User: What is the target here, and what are the two starting sequences?

Advisor: The target is ribosomal silencing factor RsfS from an Armatimonadota bacterium, possibly one domain of it. RsfS proteins bind the large ribosomal subunit and keep it from joining the small one. The binder is a nanobody, numbered sequentially along the chain shown rather than by an antibody scheme. Everything below, structures and outcomes alike, is computed; no assay stands behind it.

Target: MTTEEKVSVVLQALDERKAQEIRVLDVSERTQLTDRLIICSGTSNIHIRAVVDRILEMMKERGIKGIRCEGYREARWVLIDFGDVVVHVFDPEERAYYRLEEFWTRAPRPAEASLPASQAG
Starting nanobody: QVQLQESGGGLVQAGGSLRLSCAASGSISRNSIVGWYRQAPGKLRELVAAIIYVVLELYADSVKGRFTISRDNAKNTVYLQMNSLKAEDTAVYYCNAILRDGGKPREYWGQGTQVTVSS

Predicted starting complex, target first:
């Protein structure tokens, strides 16, 4: 199954479960770990788990096993690793803080904001 | 409060290797982003490598295949193995961690360590 087919299946699962603020990032030129990041939000821990469950179900139906799933129980930041595709399902407040979109595509932080206050002295 | 301290920087000839270490003063949780940035004079700080949620290792294209990031949770330490160094790798290297501290995410930076690659 190609990377693009995996992305399509994940996007279909996200649509079925009404995941919000869906972003697909091509990171193949930025890392050797994976090729695509899919980042989205759920509105509650129950909704986040339902989104994750549907992704795993649809990928399994197509013979694709998740290599790992982290954070499912807390359902604030869930990571699903399929190898060439990695999915992040966030609580919106958690997503706003980690800012993975900036990190993966263009992640220079302002130099002054990047230093710890105690070390910037 | 977590403090990060880098070590292992210095002067090295092109083609050589260095290993940077970043020691954290406390435990670094699994749901974290830890990594290395670098800043050359007159340039913007750029990502070099990161470990996301202990699962994903990310590398900038300019270092892919030459640098390896790793993490030792028992020692609360993050490493950057730098091989086949080039003059363009000359920069101050900063350790960075984004992790939960006191029930909310917080970002921490080290002071930086100078890496100078002579041709």
């Amino acid at each position: 199954m190609t990377t693009e087919e995996k992305v399509s299946v994940v996007l279909q699962a996200l649509d079925e479960r009404k995941a919000q603020e869906i972003r697909v990032l091509d990171v193949s030129e930025r890392t050797q770990l994976t090729d695509r990041l899919i980042i989205c939000s759920g509105t509650s821990n129950i909704h986040i788990r339902a989104v994750v469950d549907r992704i795993l179900e649809m990928m399994k139906e197509r013979g694709i096993k998740g290599i790992r799933c982290e954070g499912y129980r807390e359902a604030r930041w869930v990571l699903i690793d399929f190898g060439d595709v990695v999915v992040h399902v966030f609580d919106p407040e958690e997503r706003a803080y980690y800012r993975l979109e900036e990190f993966w595509t263009r992640a220079p932080r302002p130099a002054e904001a990047s230093l710890p206050a105690s070390q910037a002295g | 409060q977590v403090q990060l301290q880098e070590s292992g920087g210095g002067l090295v000839q092109a083609g050589g290797s260095l290993r940077l270490s970043c020691a954290a003063s406390g435990s670094i949780s699994r749901n974290s982003i830890v990594g290395w940035y670098r800043q050359a004079p007159g340039k913007l700080r750029e990502l070099v490598a990161a470990i996301i949620y202990v699962v994903l290792e990310l590398y900038a294209d300019s270092v892919k295949g030459r640098f390896t990031i790793s993490r030792d949770n028992a020692k609360n330490t993050v490493y950057l193995q730098m091989n086949s160094l080039k003059a363009e790798d000359t920069a101050v290297y900063y350790c960075n961690a984004i992790l939960r501290d006191g029930g909310k995410p917080r970002e921490y930076w080290g002071q930086g360590t100078q890496v100078t690659v002579s041709s």

User: What does the site look like?

Advisor: It mixes greasy and charged surface. Target Y97, Y98, F103 and W104 lie on helices, W77, L79 and V86 on strands, and L33 in a loop. Around them sit charges: E93 and E94, R68 and E70, R76, D81. In the starting model, CDR2 covers much of the greasy part through I52, Y53, V55, L56 and L58. CDR3 lays I98 and P105 against Y97 and Y98. Two binder arginines form salt bridges, R30 with target E70 and R100 with target E94.

User: Can I order N31E without worrying about losing binding? N31 is in CDR1.

Advisor: Yes, binding is predicted to improve, so N31E joins the baseline. N31 made a backbone hydrogen bond to target Y98. E31 instead forms a salt bridge with target R76 and packs against W77, though it also sits near the like-charged E94. The likely benefit is the new charge pairing with R76.

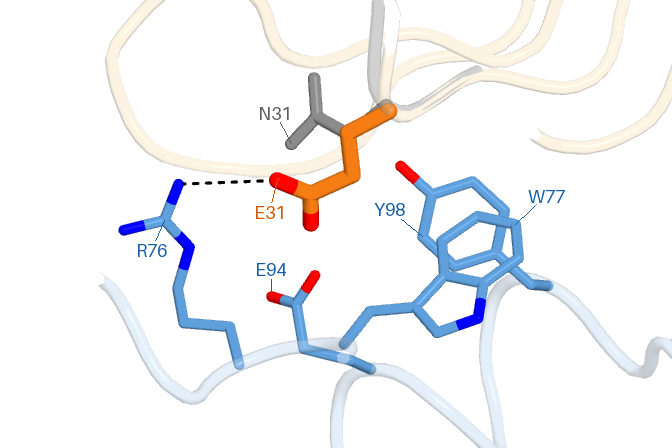
Close-up of N31E with target R76, W77, E94 and Y98; the old side chain is gray, the new one orange and the target's residues blue. Throughout, dashed lines are the polar contacts of just the one model drawn; the text counts only contacts that most of the models share.

User: Is binding to the target preserved in the L58E variant? That one is in CDR2.

Advisor: No, the model predicts a severe loss, and the baseline keeps L58. The leucine packs against target R30, F103 and W104. With E58 the model finds no placement it trusts, so there are no new contacts to read. A plausible reason is that a charged side chain is a poor replacement for a greasy one beside F103 and W104.

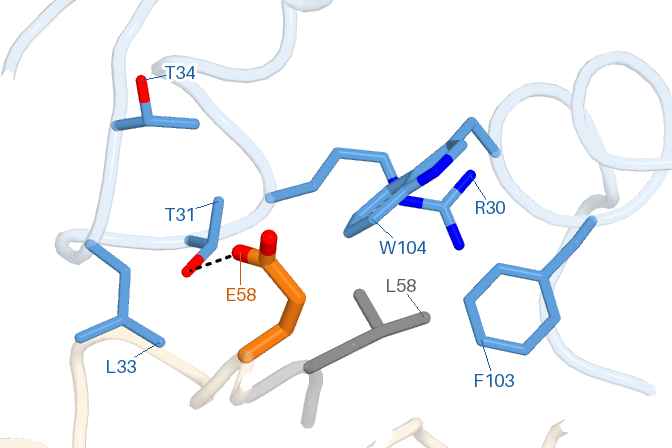
Close-up of L58E with target R30, T31, L33, T34, F103 and W104.

User: Is E31L+P105A+R106Q an upgrade over the baseline for binding? It changes one CDR1 residue and two in CDR3.

Advisor: No, it's a steep predicted downgrade, and all three substitutions are dropped. E31 had its salt bridge with target R76, P105 packed against E94, Y97 and Y98, and binder R106 only grazed Y97. The variant has no reliable pose. Losing the charge pairing and trimming P105 to a small alanine could both hurt, but the step can't separate them.

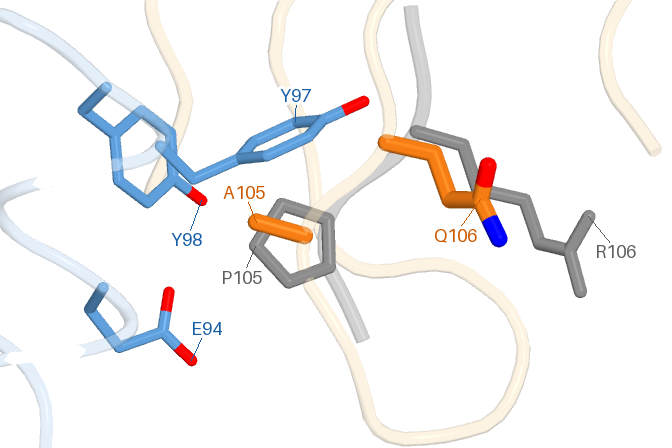
Close-up of P105A and R106Q with target E94, Y97 and Y98.

User: Thinking about L56F for the binder, in CDR2. Worth it?

Advisor: Not for binding; no meaningful change is predicted, and L56 stays in the baseline. The leucine packs against target T34. F56 reaches L33 and V86 as well, and E31 regains a backbone hydrogen bond to Y98. The larger aromatic ring evidently fits, but the extra contacts bring no predicted gain, and the model doesn't show why.

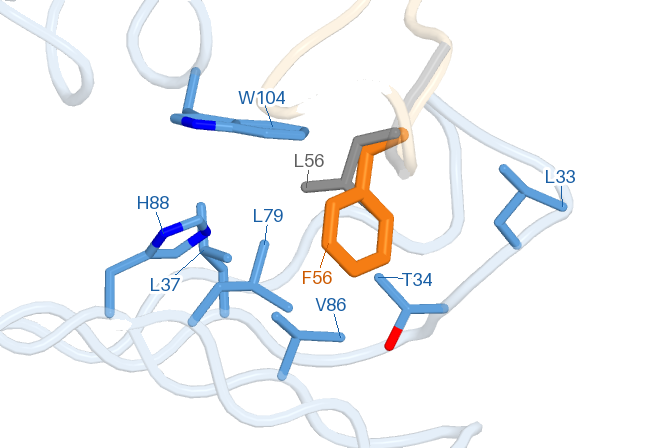
Close-up of L56F with target L33, T34, L37, L79, V86, H88 and W104.

User: Can I order S32N without worrying about losing binding? S32 sits in CDR1, next to E31.

Advisor: No, binding is predicted to drop, so S32 stays. The serine has only a marginal contact with target W77, and N32 has no steady one. Elsewhere, I52 gains packing on F103 and E31 is no longer close to E94, changes that look harmless or even helpful. The contacts therefore don't account for the loss.

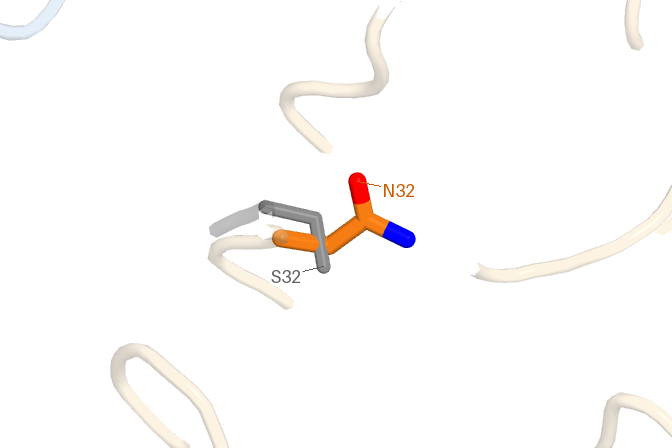
Close-up of S32N; no target residue is close enough to be drawn.

User: Is binding preserved in the V55Y+L99M+P105L variant? That is one CDR2 substitution and two in CDR3.

Advisor: Preserved and improved, by prediction, and all three enter the baseline. V55 packed against target R68 and L79; Y55 keeps both and adds D81. L105 keeps the contacts P105 had with E94, Y97 and Y98, then adds E93 and a backbone hydrogen bond to Y97. Residue 99 grazes Y98 before and after. The larger side chains at 55 and 105 may both help, but this step alone can't divide the credit.

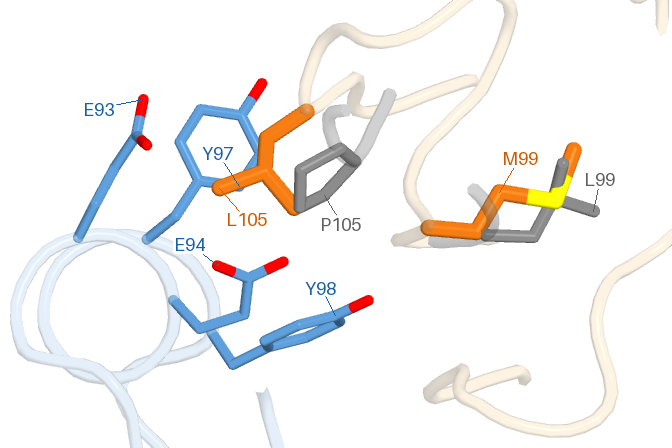
Close-up of P105L and L99M with target E93, E94, Y97 and Y98.

User: Is S29P an upgrade over the baseline for binding? S29 is in CDR1.

Advisor: No, it's a sideways move in the predictions, and S29 is retained. Neither the serine nor the proline has a steady target contact, which fits a neutral result. Binder R45, in the framework, does pick up packing and a backbone-to-backbone hydrogen bond with target A111, without any predicted benefit overall.

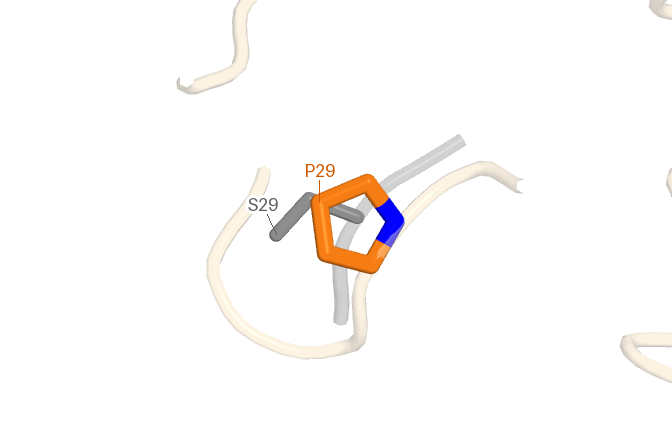
Close-up of S29P; no target residue is close enough to be drawn.

User: Thinking about L58D for the binder. Worth it?

Advisor: Probably not; binding is predicted to fall sharply, and L58 remains. The leucine still packs against target R30, F103 and W104, and with D58 the confident pose disappears. Aspartate is shorter than glutamate but carries the same negative charge, and both fail here. That supports the idea that this position disfavors an acid.

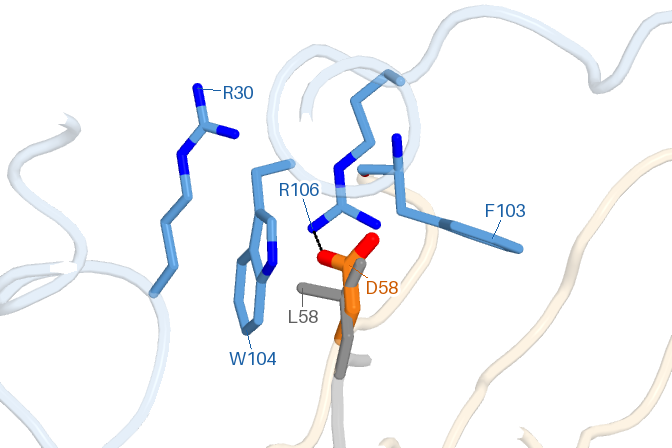
Close-up of L58D with target R30, F103, W104 and R106.

User: Can I order Y55V without worrying about losing binding? It puts the original valine back in CDR2.

Advisor: No, binding is expected to weaken, so the baseline holds on to Y55. V55 still packs against target R68 and L79 but loses D81. Y53 gains a side-chain hydrogen bond to the backbone of G71, which doesn't make up the difference. This step isolates position 55, so the tyrosine itself appears to contribute, perhaps through its larger, partly polar side chain.

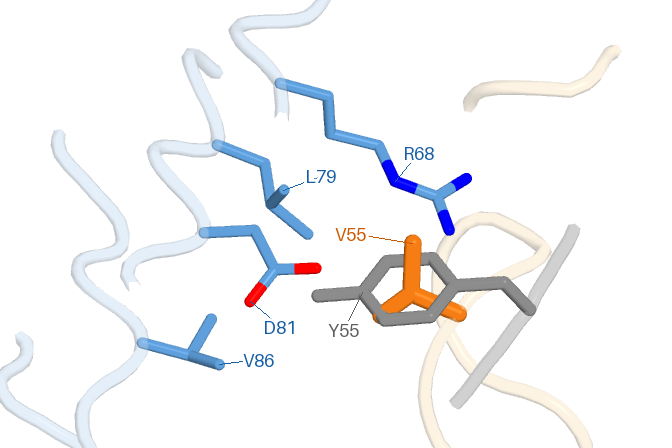
Close-up of Y55V with target R68, L79, D81 and V86.

User: Is binding preserved in the Y55V+E57T+L58S variant? All three are in CDR2.

Advisor: No, it's predicted to be far weaker, and none of the three is kept. V55 again gives up D81. T57 keeps the backbone hydrogen bond to target T31 but loses packing on L33. S58 touches only W104, where L58 also packed against R30 and F103. Since Y55V alone gave a smaller loss, something more is at work; small, polar S58 is a reasonable suspect, though E57T isn't excluded.

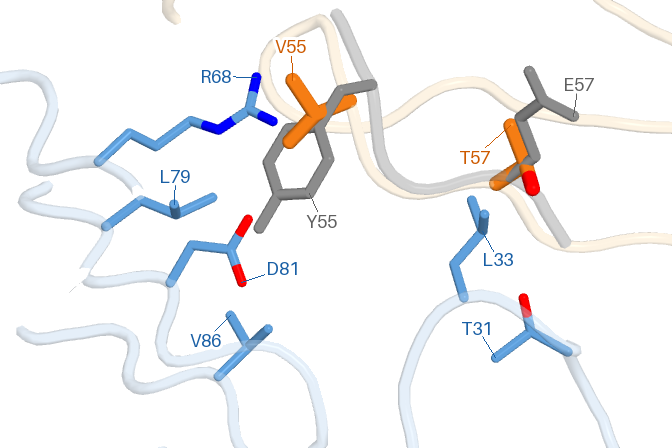
Close-up of Y55V and E57T with target T31, L33, R68, L79, D81 and V86.

User: Is L56G an upgrade over the baseline for binding?

Advisor: No, it's a major predicted downgrade, and L56 stays. The leucine makes only light contact with target L33, T34, L37 and H88, yet G56 leaves the model without a dependable pose. Glycine has no side chain to offer this greasy patch, which may be why it fails where phenylalanine was tolerated.

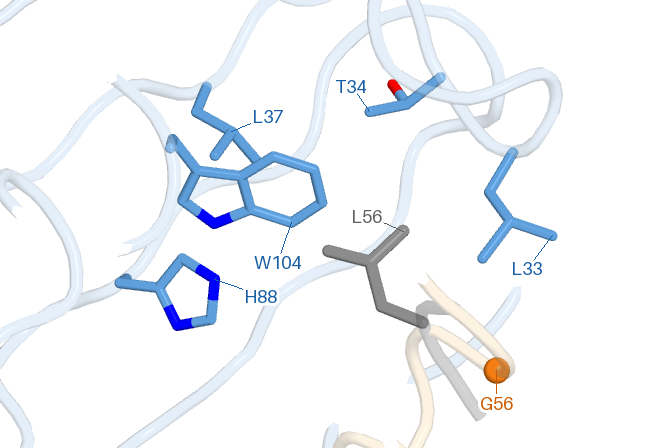
Close-up of L56G with target L33, T34, L37, H88 and W104.

User: Thinking about V54G for the binder, also in CDR2. Worth it?

Advisor: Probably, yes. A gain in binding is predicted, and G54 joins the baseline. Neither V54 nor G54 has a steady target contact, so any benefit must be indirect. Next door, Y55 gains a hydrogen bond to target D81, which could contribute. Binder R30 also ends up near the like-charged R68, which wouldn't be expected to help.

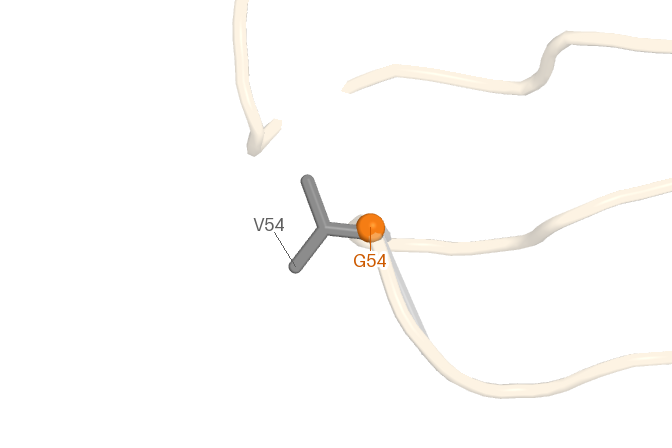
Close-up of V54G; no target residue is close enough to be drawn.

User: Can I order E57T+L58V without worrying about losing binding?

Advisor: Yes, binding is predicted to improve, and both substitutions are carried forward. T57 keeps the backbone hydrogen bond to target T31 while giving up E57's packing on L33. V58 still packs against W104 but no longer against F103. Fewer contacts with a better prediction is not something the contact list explains. It does show that a smaller greasy residue at 58 is acceptable, and that T57 can sit in a strong design.

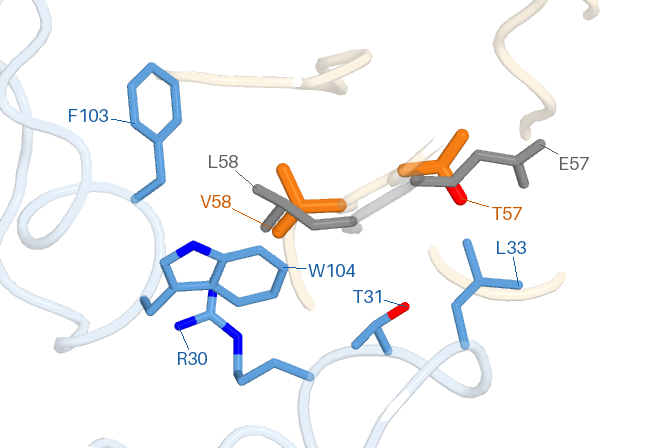
Close-up of L58V and E57T with target R30, T31, L33, F103 and W104.

User: Is binding preserved in the Y53L variant? Y53 is in the middle of CDR2.

Advisor: No, it's drastically reduced in the prediction, and Y53 is kept. The tyrosine packs against target E70, W77 and L79, and its side chain hydrogen-bonds to the backbone of W77. With L53 no confident pose survives. Leucine is greasy but has neither an aromatic ring nor a hydroxyl, so it can't replace that hydrogen bond.

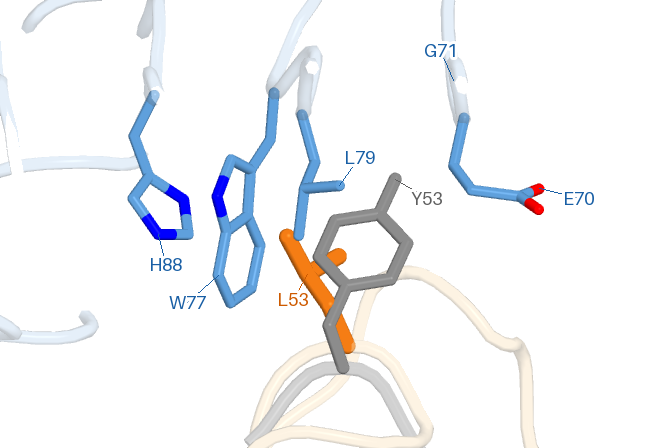
Close-up of Y53L with target E70, G71, W77, L79 and H88.

User: Is S32T an upgrade over the baseline for binding?

Advisor: No, it's a large predicted downgrade, and S32 remains. The serine brushes target W77 and Y98; T32 brushes only W77. Farther away, framework W109 loses its packing on L115. Those changes look too small to explain the size of the drop. Still, asparagine and threonine, both larger than serine, each do worse here.

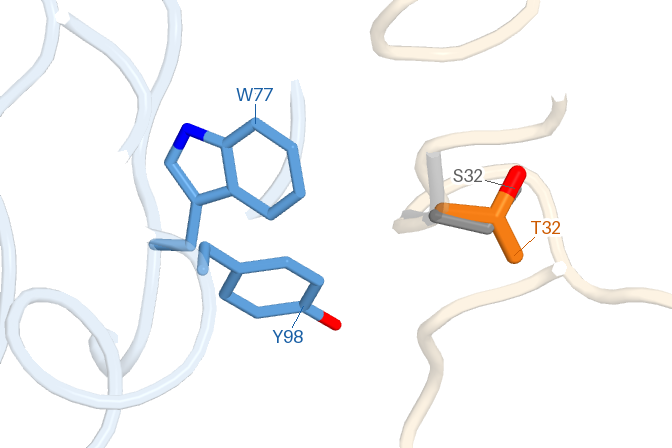
Close-up of S32T with target W77 and Y98.

User: Thinking about I52V+R106F for the binder, one in CDR2 and one in CDR3. Worth it?

Advisor: Probably not; binding is predicted to fall, and the baseline is unchanged. I52 packs against target W77, L100 and W104, while the smaller V52 loses W104. Residue 106 grazes Y97 either way, and L105 no longer packs on E93. The trimmed side chain at 52 may matter, but the pair was only tested together.

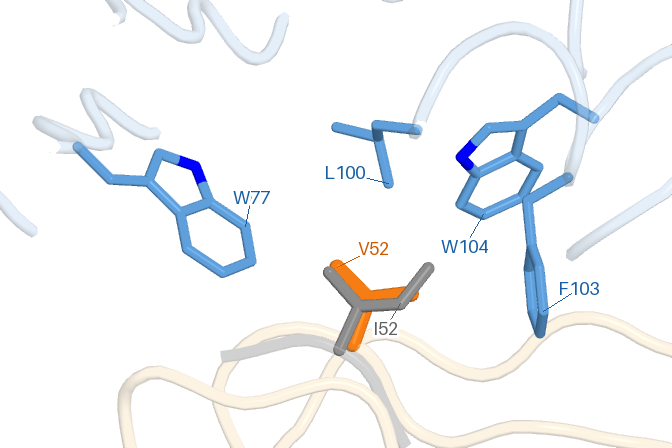
Close-up of I52V with target W77, L100, F103 and W104.

User: So which design comes out on top?

Advisor: The baseline that came out of E57T+L58V. It carries N31E, V54G, V55Y, E57T, L58V, L99M and P105L, and is predicted to bind far better than the starting nanobody, with a confident interface.

Final nanobody: QVQLQESGGGLVQAGGSLRLSCAASGSISRESIVGWYRQAPGKLRELVAAIIYGYLTVYADSVKGRFTISRDNAKNTVYLQMNSLKAEDTAVYYCNAIMRDGGKLREYWGQGTQVTVSS

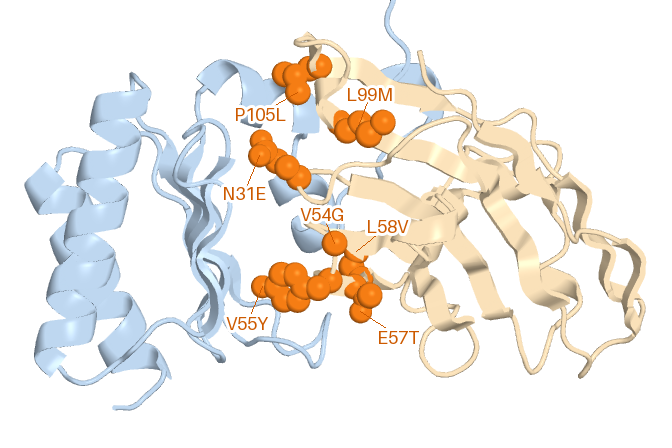
The whole final complex, target pale blue and binder pale orange, with the side chains that differ from the start as orange spheres.

User: What does this target want from a binder?

Advisor: The predictions favor a greasy, partly aromatic CDR2 with well-placed polar groups. Y53 is central: it covers W77 and L79, and leucine fails there. Position 55 favors tyrosine over valine, near R68, L79 and D81. Position 58, by W104, accepts leucine or valine; acids fail, and serine failed in a combination. Position 56 takes leucine or phenylalanine but not glycine. I52 is worth keeping, though valine was tried only alongside R106F.

In CDR1, E31 improves on asparagine, and S32 is best left alone for reasons the contacts don't reveal. In CDR3, a leucine at 105 suits Y97 and Y98, with the caveat that it was only tested in company. Binder R30 and R100 pair with target E70 and E94; neither was varied, so keeping them is simply prudent.

Avoid acids facing F103 and W104, and avoid cutting away side chains that cover the greasy patch. Don't just count contacts, either: V54G improves the prediction without touching the target, and L56F adds contacts for no gain.